The starting design was a helical minibinder of 94 residues, modelled against canine fibroblast growth factor 7.

Target sequence: CNDMTPEQMATNVNCSSPERHTRSYDYMEGGDIRVRRLFCRTQWYLRIDKRGKVKGTQEMKNSYNIMEIRTVAVGIVAIKGVESEYYLAMNKEGKLYAKKECNEDCNFKELILENHYNTYASAKWTHSGGEMFVALNQKGVPVRGKKTKKEQKTAHFLPMAIT

Starting design: SLEMLRWQMQIMAYMIANVDKANAYEFLEAKQIVVIILEDLEENFPRDAGVQASVRSIRKLNRRARTPAELREAMELLYALLQRTYRREVRRQQ

The predicted pose of the binder on its target:
């Protein structure tokens, strides 16, 4: 910690960056990149293929399941398929899709639930019923964001380390 | 379904093979995957007393596991349950 605030100079404590504390997450920008497979509670891995298609797969070792999860703001991440080089995106209508160039559709609120599952909600878009979540149904098909809720299994992901 | 049971067996086999190399984070991830599979079995075989009893037993072992050996025990029992359940489902569809 190399930050110096006026208070910290008075107490002889050094810190170099501002605090990034929110209720959901405490993530730091500046190289906070995690490489994970995202395993949905419906037992499908999130996948973005080389054509930009977003769907689930049961193939455990598929390279299109490998996601770079980068913190872009406090509690906000961008999710990029490493192999495909597409960013996961959600539009105003709640349709999950993929883009080569990141825009506001690629920003997701990452929330860690009490049971260690993560949800990913559009940071830009909501609908009258609330937040819209990244979700895969029992057949591994993306669920429209307008039909998602935070408590549904379809919206719950376990980020798995690459081994 | 038979496809889901095969998938679950493949997941368990992979996790069993890798449990000794798991770091603390990967250890917790493995326990969560066990929970997901147990929930699925519980939901899909609600009237099978043998499955329900095994699920309860394995859930307890998984919850209490603190070492790779303890987690391996829970995972191997789950694999055996999946395998028995798969074989029974194959017979029913014949």
């Amino acid at each position: 910690c190399n930050d110096m605030t006026p208070e910290q100079m008075a107490t002889n404590v050094n810190c170099s960056s501002p605090e990034r504390h929110t209720r959901s997450y405490d993530y730091m920008e500046g190289g906070d990149i995690r490489v994970r497979r995202l395993f949905c509670r419906t037992q499908w891995y999130l996948r973005i293929d080389k054509r930009g298609k977003v769907k689930g797969t049961q193939e455990m070792k598929n390279s299109y399941n490998i996601m770079e999860i980068r913190t872009v703001a406090v509690g906000i991440v961008a999710i990029k398929g490493v192999e495909s080089e597409y960013y996961l995106a959600m539009n105003k209508e709640g349709k999950l899709y993929a883009k080569k160039e990141c825009n506001e559709d690629c920003n997701f609120k990452e929330l860690i639930l009490e049971n260690h599952y993560n949800t990913y909600a559009s940071a830009k878009w909501t609908h009258s019923g609330g937040e819209m979540f990244v979700a895969l149904n029992q057949k591994g098909v993306p669920v429209r964001g307008k039909k998602t809720k935070k408590e549904q299994k379809t919206a719950h992901f376990l980020p798995m380390a690459i081994t | 379904s038979l496809e889901m049971l095969r998938w679950q067996m493949q997941i368990m086999a992979y996790m069993i093979a890798n449990v000794d190399k798991a770091n603390a984070y990967e250890f917790l991830e493995a326990k969560q995957i066990v929970v997901i599979i147990l929930e699925d079995l519980e939901e899909n075989f609600p009237r099978d007393a043998g499955v329900q009893a095994s699920v309860r037993s394995i859930r307890k072992l998984n919850r209490r596991a603190r070492t790779p050996a303890e987690l391996r025990e829970a995972m191997e029992l789950l694999y055996a349950l999946l395998q028995r359940t798969y074989r029974r489902e194959v017979r029913r569809q014949q």

Two helices lay across the target's strands and loops. On helix 1, Met4, Trp7 and Gln8 gathered around target Gln43, while Tyr14 reached target Met60 and Thr163. On helix 2, Ile33 covered a hydrophobic patch formed by target Phe39, Leu158 and Met160, and Glu39 and Glu43 made salt bridges with target Arg41 and Lys153.

All structures and binding effects described here were computed predictions, and none was measured. Each variant was made from the best design so far, called the template.

## Variant 1: E3R

Glu3, on helix 1, had no lasting contact with the target. Replacing it with arginine made the design more likely to bind, by the model, and this variant became the template. Arg3 found no lasting partner either, so direct contacts did not explain the gain.

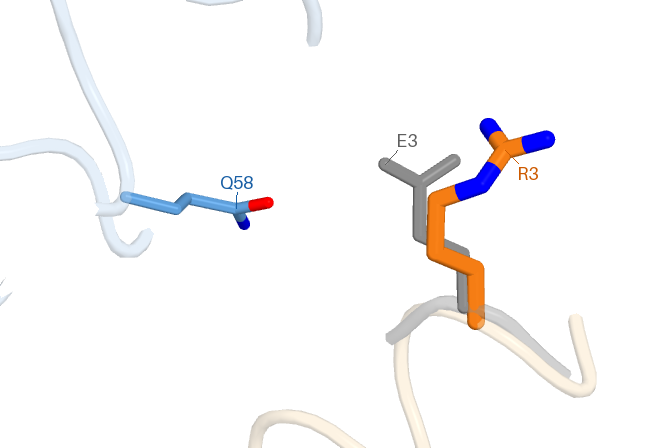
E3R is shown with the old side chain in gray, the new one in orange and target Gln58 in blue. In every panel, a dashed line is a polar contact in that particular model; the discussion ignores those that don't recur across predictions.

## Variant 2: W7T/I37F/A80R

Trp7 hydrogen-bonded to the backbone of target Gln43 and lay against target Tyr45, Gln58 and Met60. Ile37 only grazed that glutamine, and Ala80, on helix 4, had no regular partner. The model rated the triple variant far less likely to bind. The binder shifted, with Thr7 meeting target Phe39, Phe37 brushing target Leu158 and Arg80 staying free. Binder Glu29 lost its hold on target Met160 and Ala161, which may have contributed.

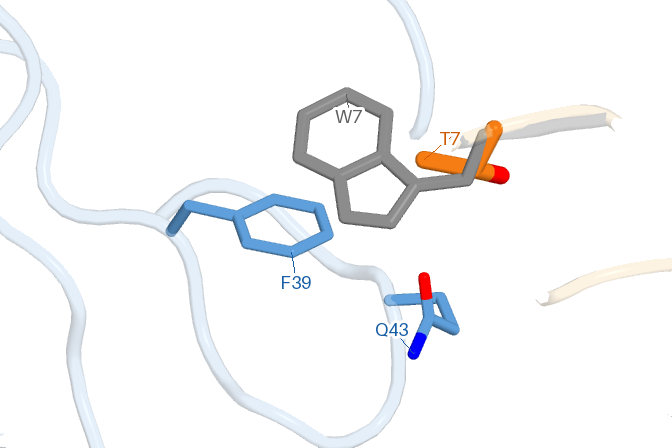
W7T is shown near target Phe39 and Gln43, with the old binder laid onto the new pose.

## Variant 3: E26F/E29L/I33V

On helix 2, Glu26 touched target Thr163, while Glu29 and Ile33 rested against target Met160. Glu29 also hydrogen-bonded to the backbone of target Ala161. Predicted binding became far less likely, and the binder could not be placed reliably. Leucine's side chain cannot form a hydrogen bond, which was one possible cause among the three changes.

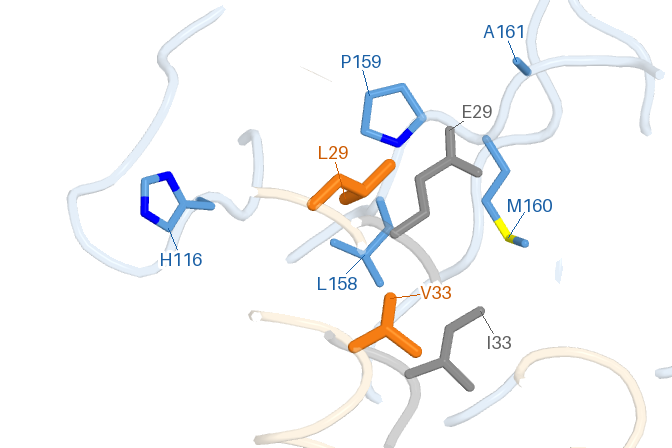
E29L and I33V are shown with target His116, Leu158, Pro159, Met160 and Ala161.

## Variant 4: I37F

Ile37, in marginal contact with target Gln43, was next mutated alone. By the model, this design was far less likely to bind. It had no dependable pose, perhaps because the larger ring disturbed the fit of helix 2. This mutation could have been enough to account for the loss in variant 2.

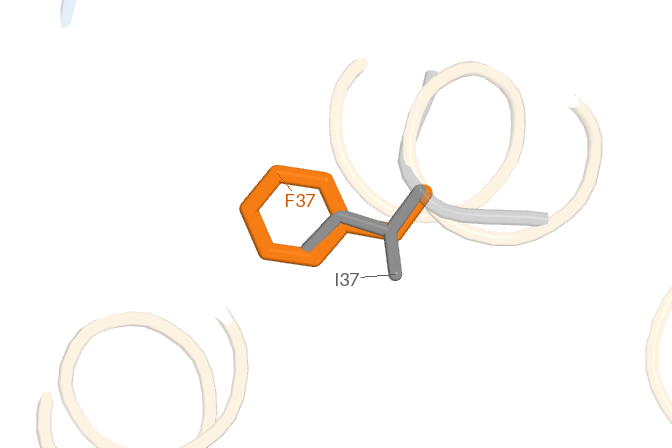
I37F is shown with the old binder laid onto the new pose and no target residue near enough to draw.

## Variant 5: D40L

Asp40, further along helix 2, also just skimmed target Gln43. Leucine here left the design far less likely to bind in the prediction, with its placement uncertain. The faint original contact did not explain so large an effect, although an acid may have suited the basic residues in this region of the target.

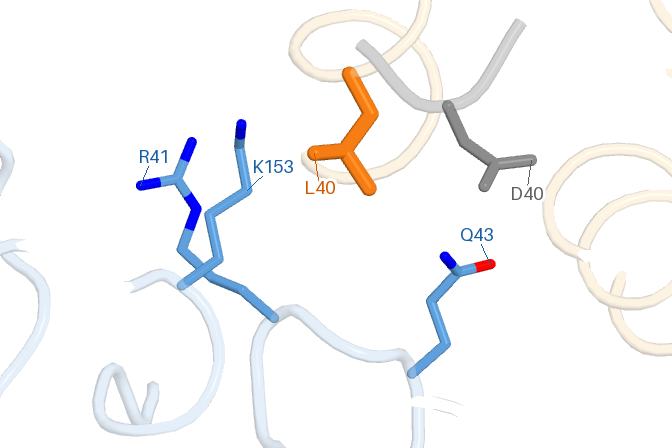
D40L is shown with target Arg41, Gln43 and Lys153.

## Variant 6: W7Y/Q10F/E29N

Trp7 and Glu29 hydrogen-bonded to the target backbone at Gln43 and Ala161, respectively, and Gln10 lightly touched target Met60. With all three replaced, the model judged binding far less likely. No trustworthy pose emerged. Altering anchoring residues on both helices at once may have been responsible, but their effects were not separated.

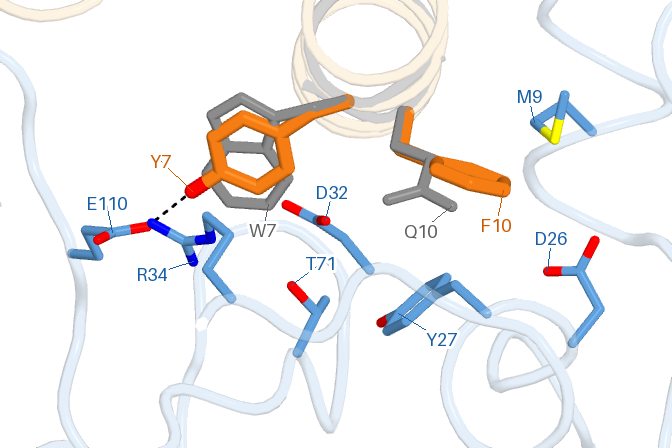
W7Y and Q10F are shown with target residues including Tyr27, Arg34 and Glu110, with the old binder laid onto the new pose.

## Variant 7: I36A

Ile36, on helix 2, sat among target Phe39, Arg41, Gln43 and Tyr117. The alanine variant was more likely to bind, by the model, and became the template. The binder moved so that Ala36 met target His116, Tyr117 and Leu158, while Trp7 and Ile11 took up contact with target Phe39. The small side chain probably let helix 2 settle into a better position, outweighing the lost hydrogen bonds from Trp7 and Gln8 to target Gln43.

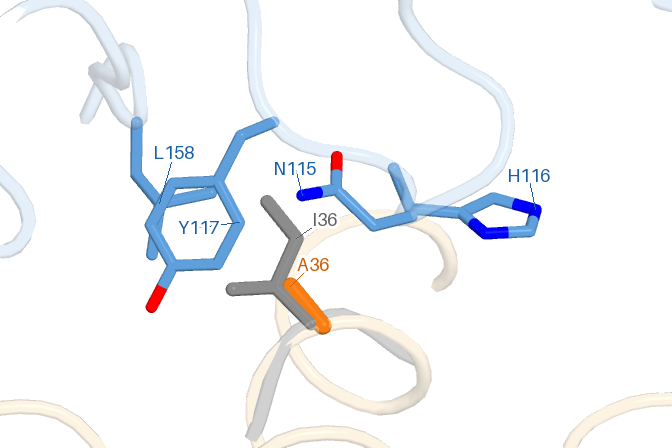
I36A is shown with target Asn115, His116, Tyr117 and Leu158, with the old binder laid onto the new pose.

## Variant 8: Y25S/I33S

In the new template, Tyr25 lay along target Glu29, Gly30 and Gly31, and Ile33 contacted target Leu158. Two serines lowered the predicted likelihood of binding. In another shifted pose, Ser25 hydrogen-bonded to target Ser24 and Arg36, but Ser33 scarcely reached the hydrophobic patch and Ile11 left target Phe39. The new polar bonds may not have repaid the lost nonpolar contact.

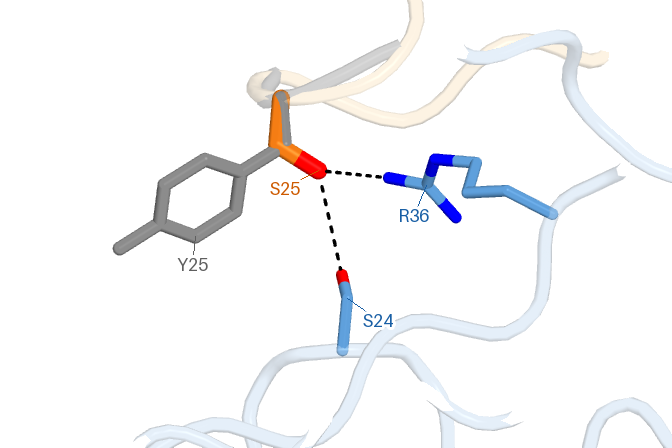
Y25S is shown beside target Ser24 and Arg36, with the old binder laid onto the new pose.

## Variant 9: W7N/I33T/E39M

Trp7 now touched target Phe39, Gln43, Tyr45 and Gln58, and Ile33 touched target Leu158. Glu39 lay against target Asn115 and hydrogen-bonded to target His116. The model found this combination more likely to bind, so all three mutations were carried forward. Asn7 stayed on target Phe39 and hydrogen-bonded to target Gln43, Thr33 made only glancing contacts, and Met39 remained beside target Asn115. Arg3 gained contact with target Gln43 and Trp44, suggesting that helix 1 fitted more closely, though no single mutation could be credited.

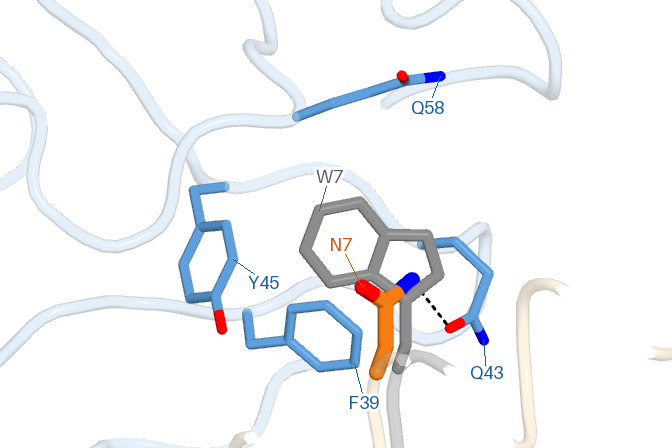
W7N is shown with target Phe39, Gln43, Tyr45 and Gln58.

## Variant 10: N7T

Threonine replaced Asn7, the partner of target Phe39 and Gln43. Binding was less likely, by the model, and asparagine was retained. Thr7 still touched the phenylalanine but made no hydrogen bond to the glutamine. Its hydroxyl presumably lacked the reach of the asparagine amide.

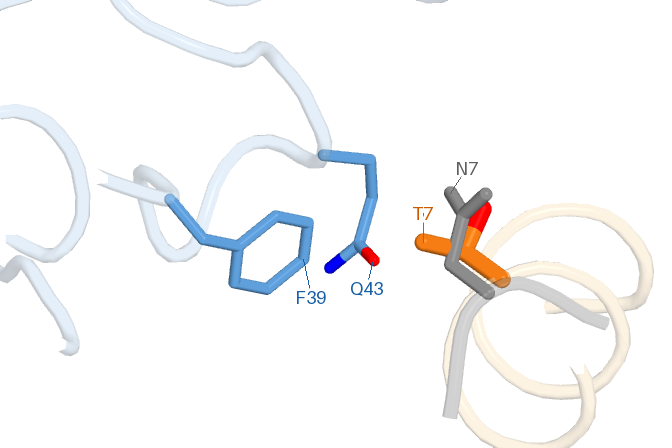
N7T is shown next to target Phe39 and Gln43.

## Variant 11: Y25R

Tyr25 rested against target Arg34 in this template. With arginine in its place, the design was predicted to be about as likely to bind, and the template stood. Arg25 contacted target Cys15, His21 and Arg34 and hydrogen-bonded to the histidine. Repulsion from target Arg34 and Arg36 may have cancelled any benefit.

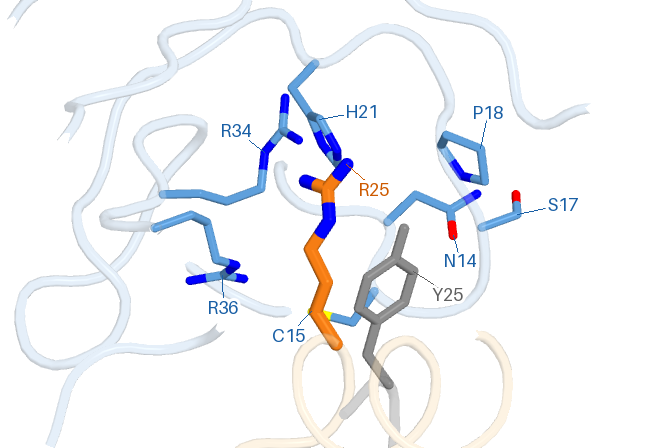
Y25R is shown among target residues including Cys15, His21, Arg34 and Arg36.

## Variant 12: D40Y

By this stage, Asp40 formed a salt bridge with target Arg41 and a hydrogen bond with target Tyr117. The model considered the tyrosine variant far less likely to bind. Tyr40 held no persistent target contact. Together with D40L, this suggested that the site needed a compact acid rather than a larger neutral group.

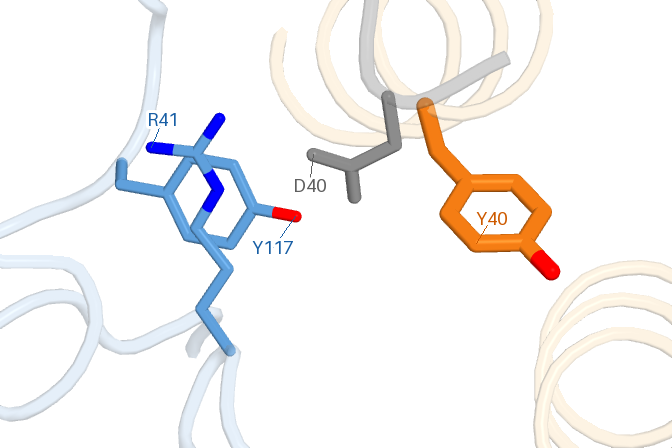
D40Y is shown with target Arg41 and Tyr117.

## Variant 13: Y14F

Tyr14 leaned on target Met60 and hydrogen-bonded to target Thr163. Removing its hydroxyl left the modelled likelihood of binding essentially unchanged, and the mutation was not kept. Phe14 nestled against target Met60, Lys61, Ile162 and Thr163, so broader ring contact may have made up for the lost hydrogen bonding.

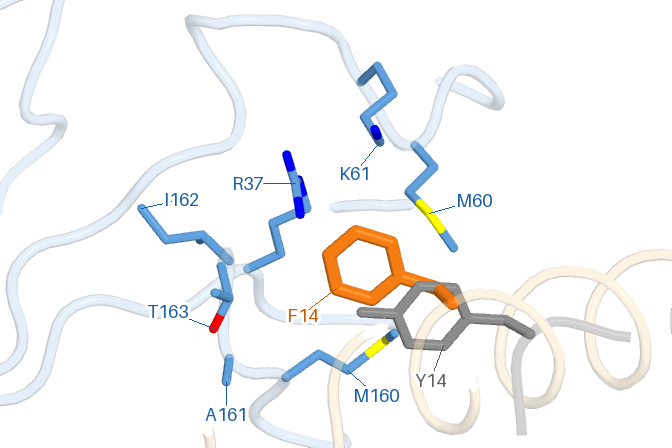
Y14F is shown with target residues including Met60, Lys61, Ile162 and Thr163.

## Variant 14: N18H

Asn18, late in helix 1, touched and hydrogen-bonded to target Thr163. Histidine made binding neither clearly more nor less likely, by the model, so the template was retained. His18 preserved both interactions, which probably made the two polar side chains interchangeable.

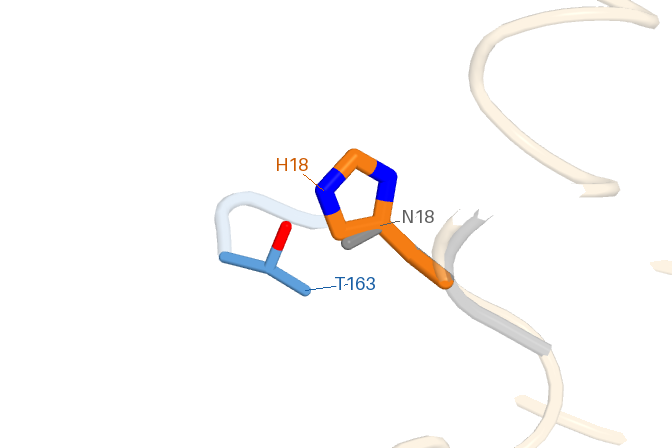
N18H is shown beside target Thr163, with the old binder laid onto the new pose.

## Variant 15: T33I/M39V

Thr33 only brushed target Leu158 and Pro159, while Met39 contacted target Asn115. The double variant was slightly more likely to bind, by the model, and was kept. The restored Ile33 pressed against target Leu158 and Met160, and Val39 stayed on target Asn115. Fuller cover of the hydrophobic patch was a plausible reason, although neither mutation was tested alone.

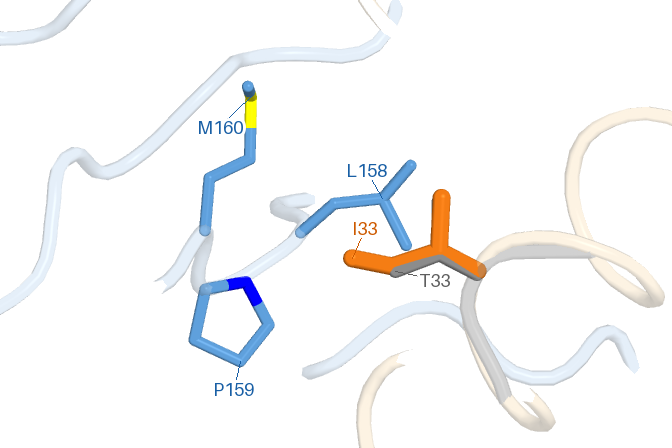
T33I is shown with target Leu158, Pro159 and Met160, with the old binder laid onto the new pose.

## Final design and target preferences

Variant 15 was the best design overall and differed from the start by E3R/W7N/I36A/E39V. It had a confidently predicted interface and was, by the model, far more likely to bind than the starting design.

Final design: SLRMLRNQMQIMAYMIANVDKANAYEFLEAKQIVVAILVDLEENFPRDAGVQASVRSIRKLNRRARTPAELREAMELLYALLQRTYRREVRRQQ

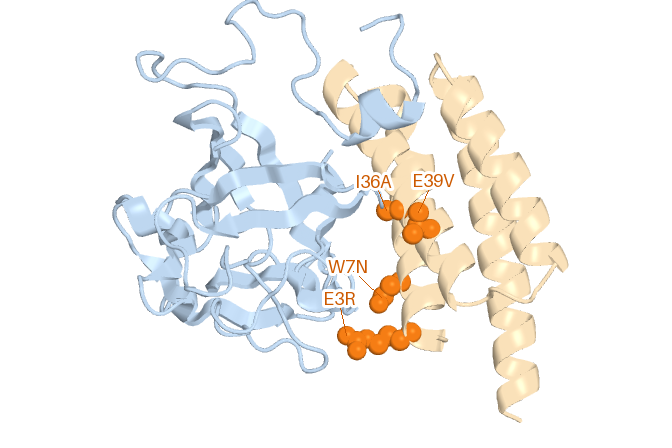
The final complex is shown with the target in pale blue, the binder in pale orange and side chains that differ from the start as orange spheres.

On helix 1, the predictions favored asparagine over threonine at position 7, where it could hydrogen-bond to target Gln43. They also preferred arginine to glutamate at position 3, which ended up against target Gln43, Trp44 and Gln58. Ile11 supplied nonpolar contact with target Phe39 and Met160. Near target Thr163, either tyrosine or phenylalanine served at position 14, and either asparagine or histidine at position 18.

On helix 2, the predictions favored a small residue at position 36, against target His116, Tyr117 and Leu158, and aspartate at position 40, facing target Arg41 and Tyr117. Isoleucine at position 33 appeared to suit the hydrophobic patch, though it was never tested alone. Further acids complemented the basic surface, with Glu26 and Glu29 pairing with target Arg36, and Glu43 with target Arg41.

The clearest changes to avoid were phenylalanine at binder position 37 and a larger neutral residue at position 40. Both combinations that replaced binder Glu29 also fared very poorly in the model, and paired serines at positions 25 and 33 brought a smaller loss.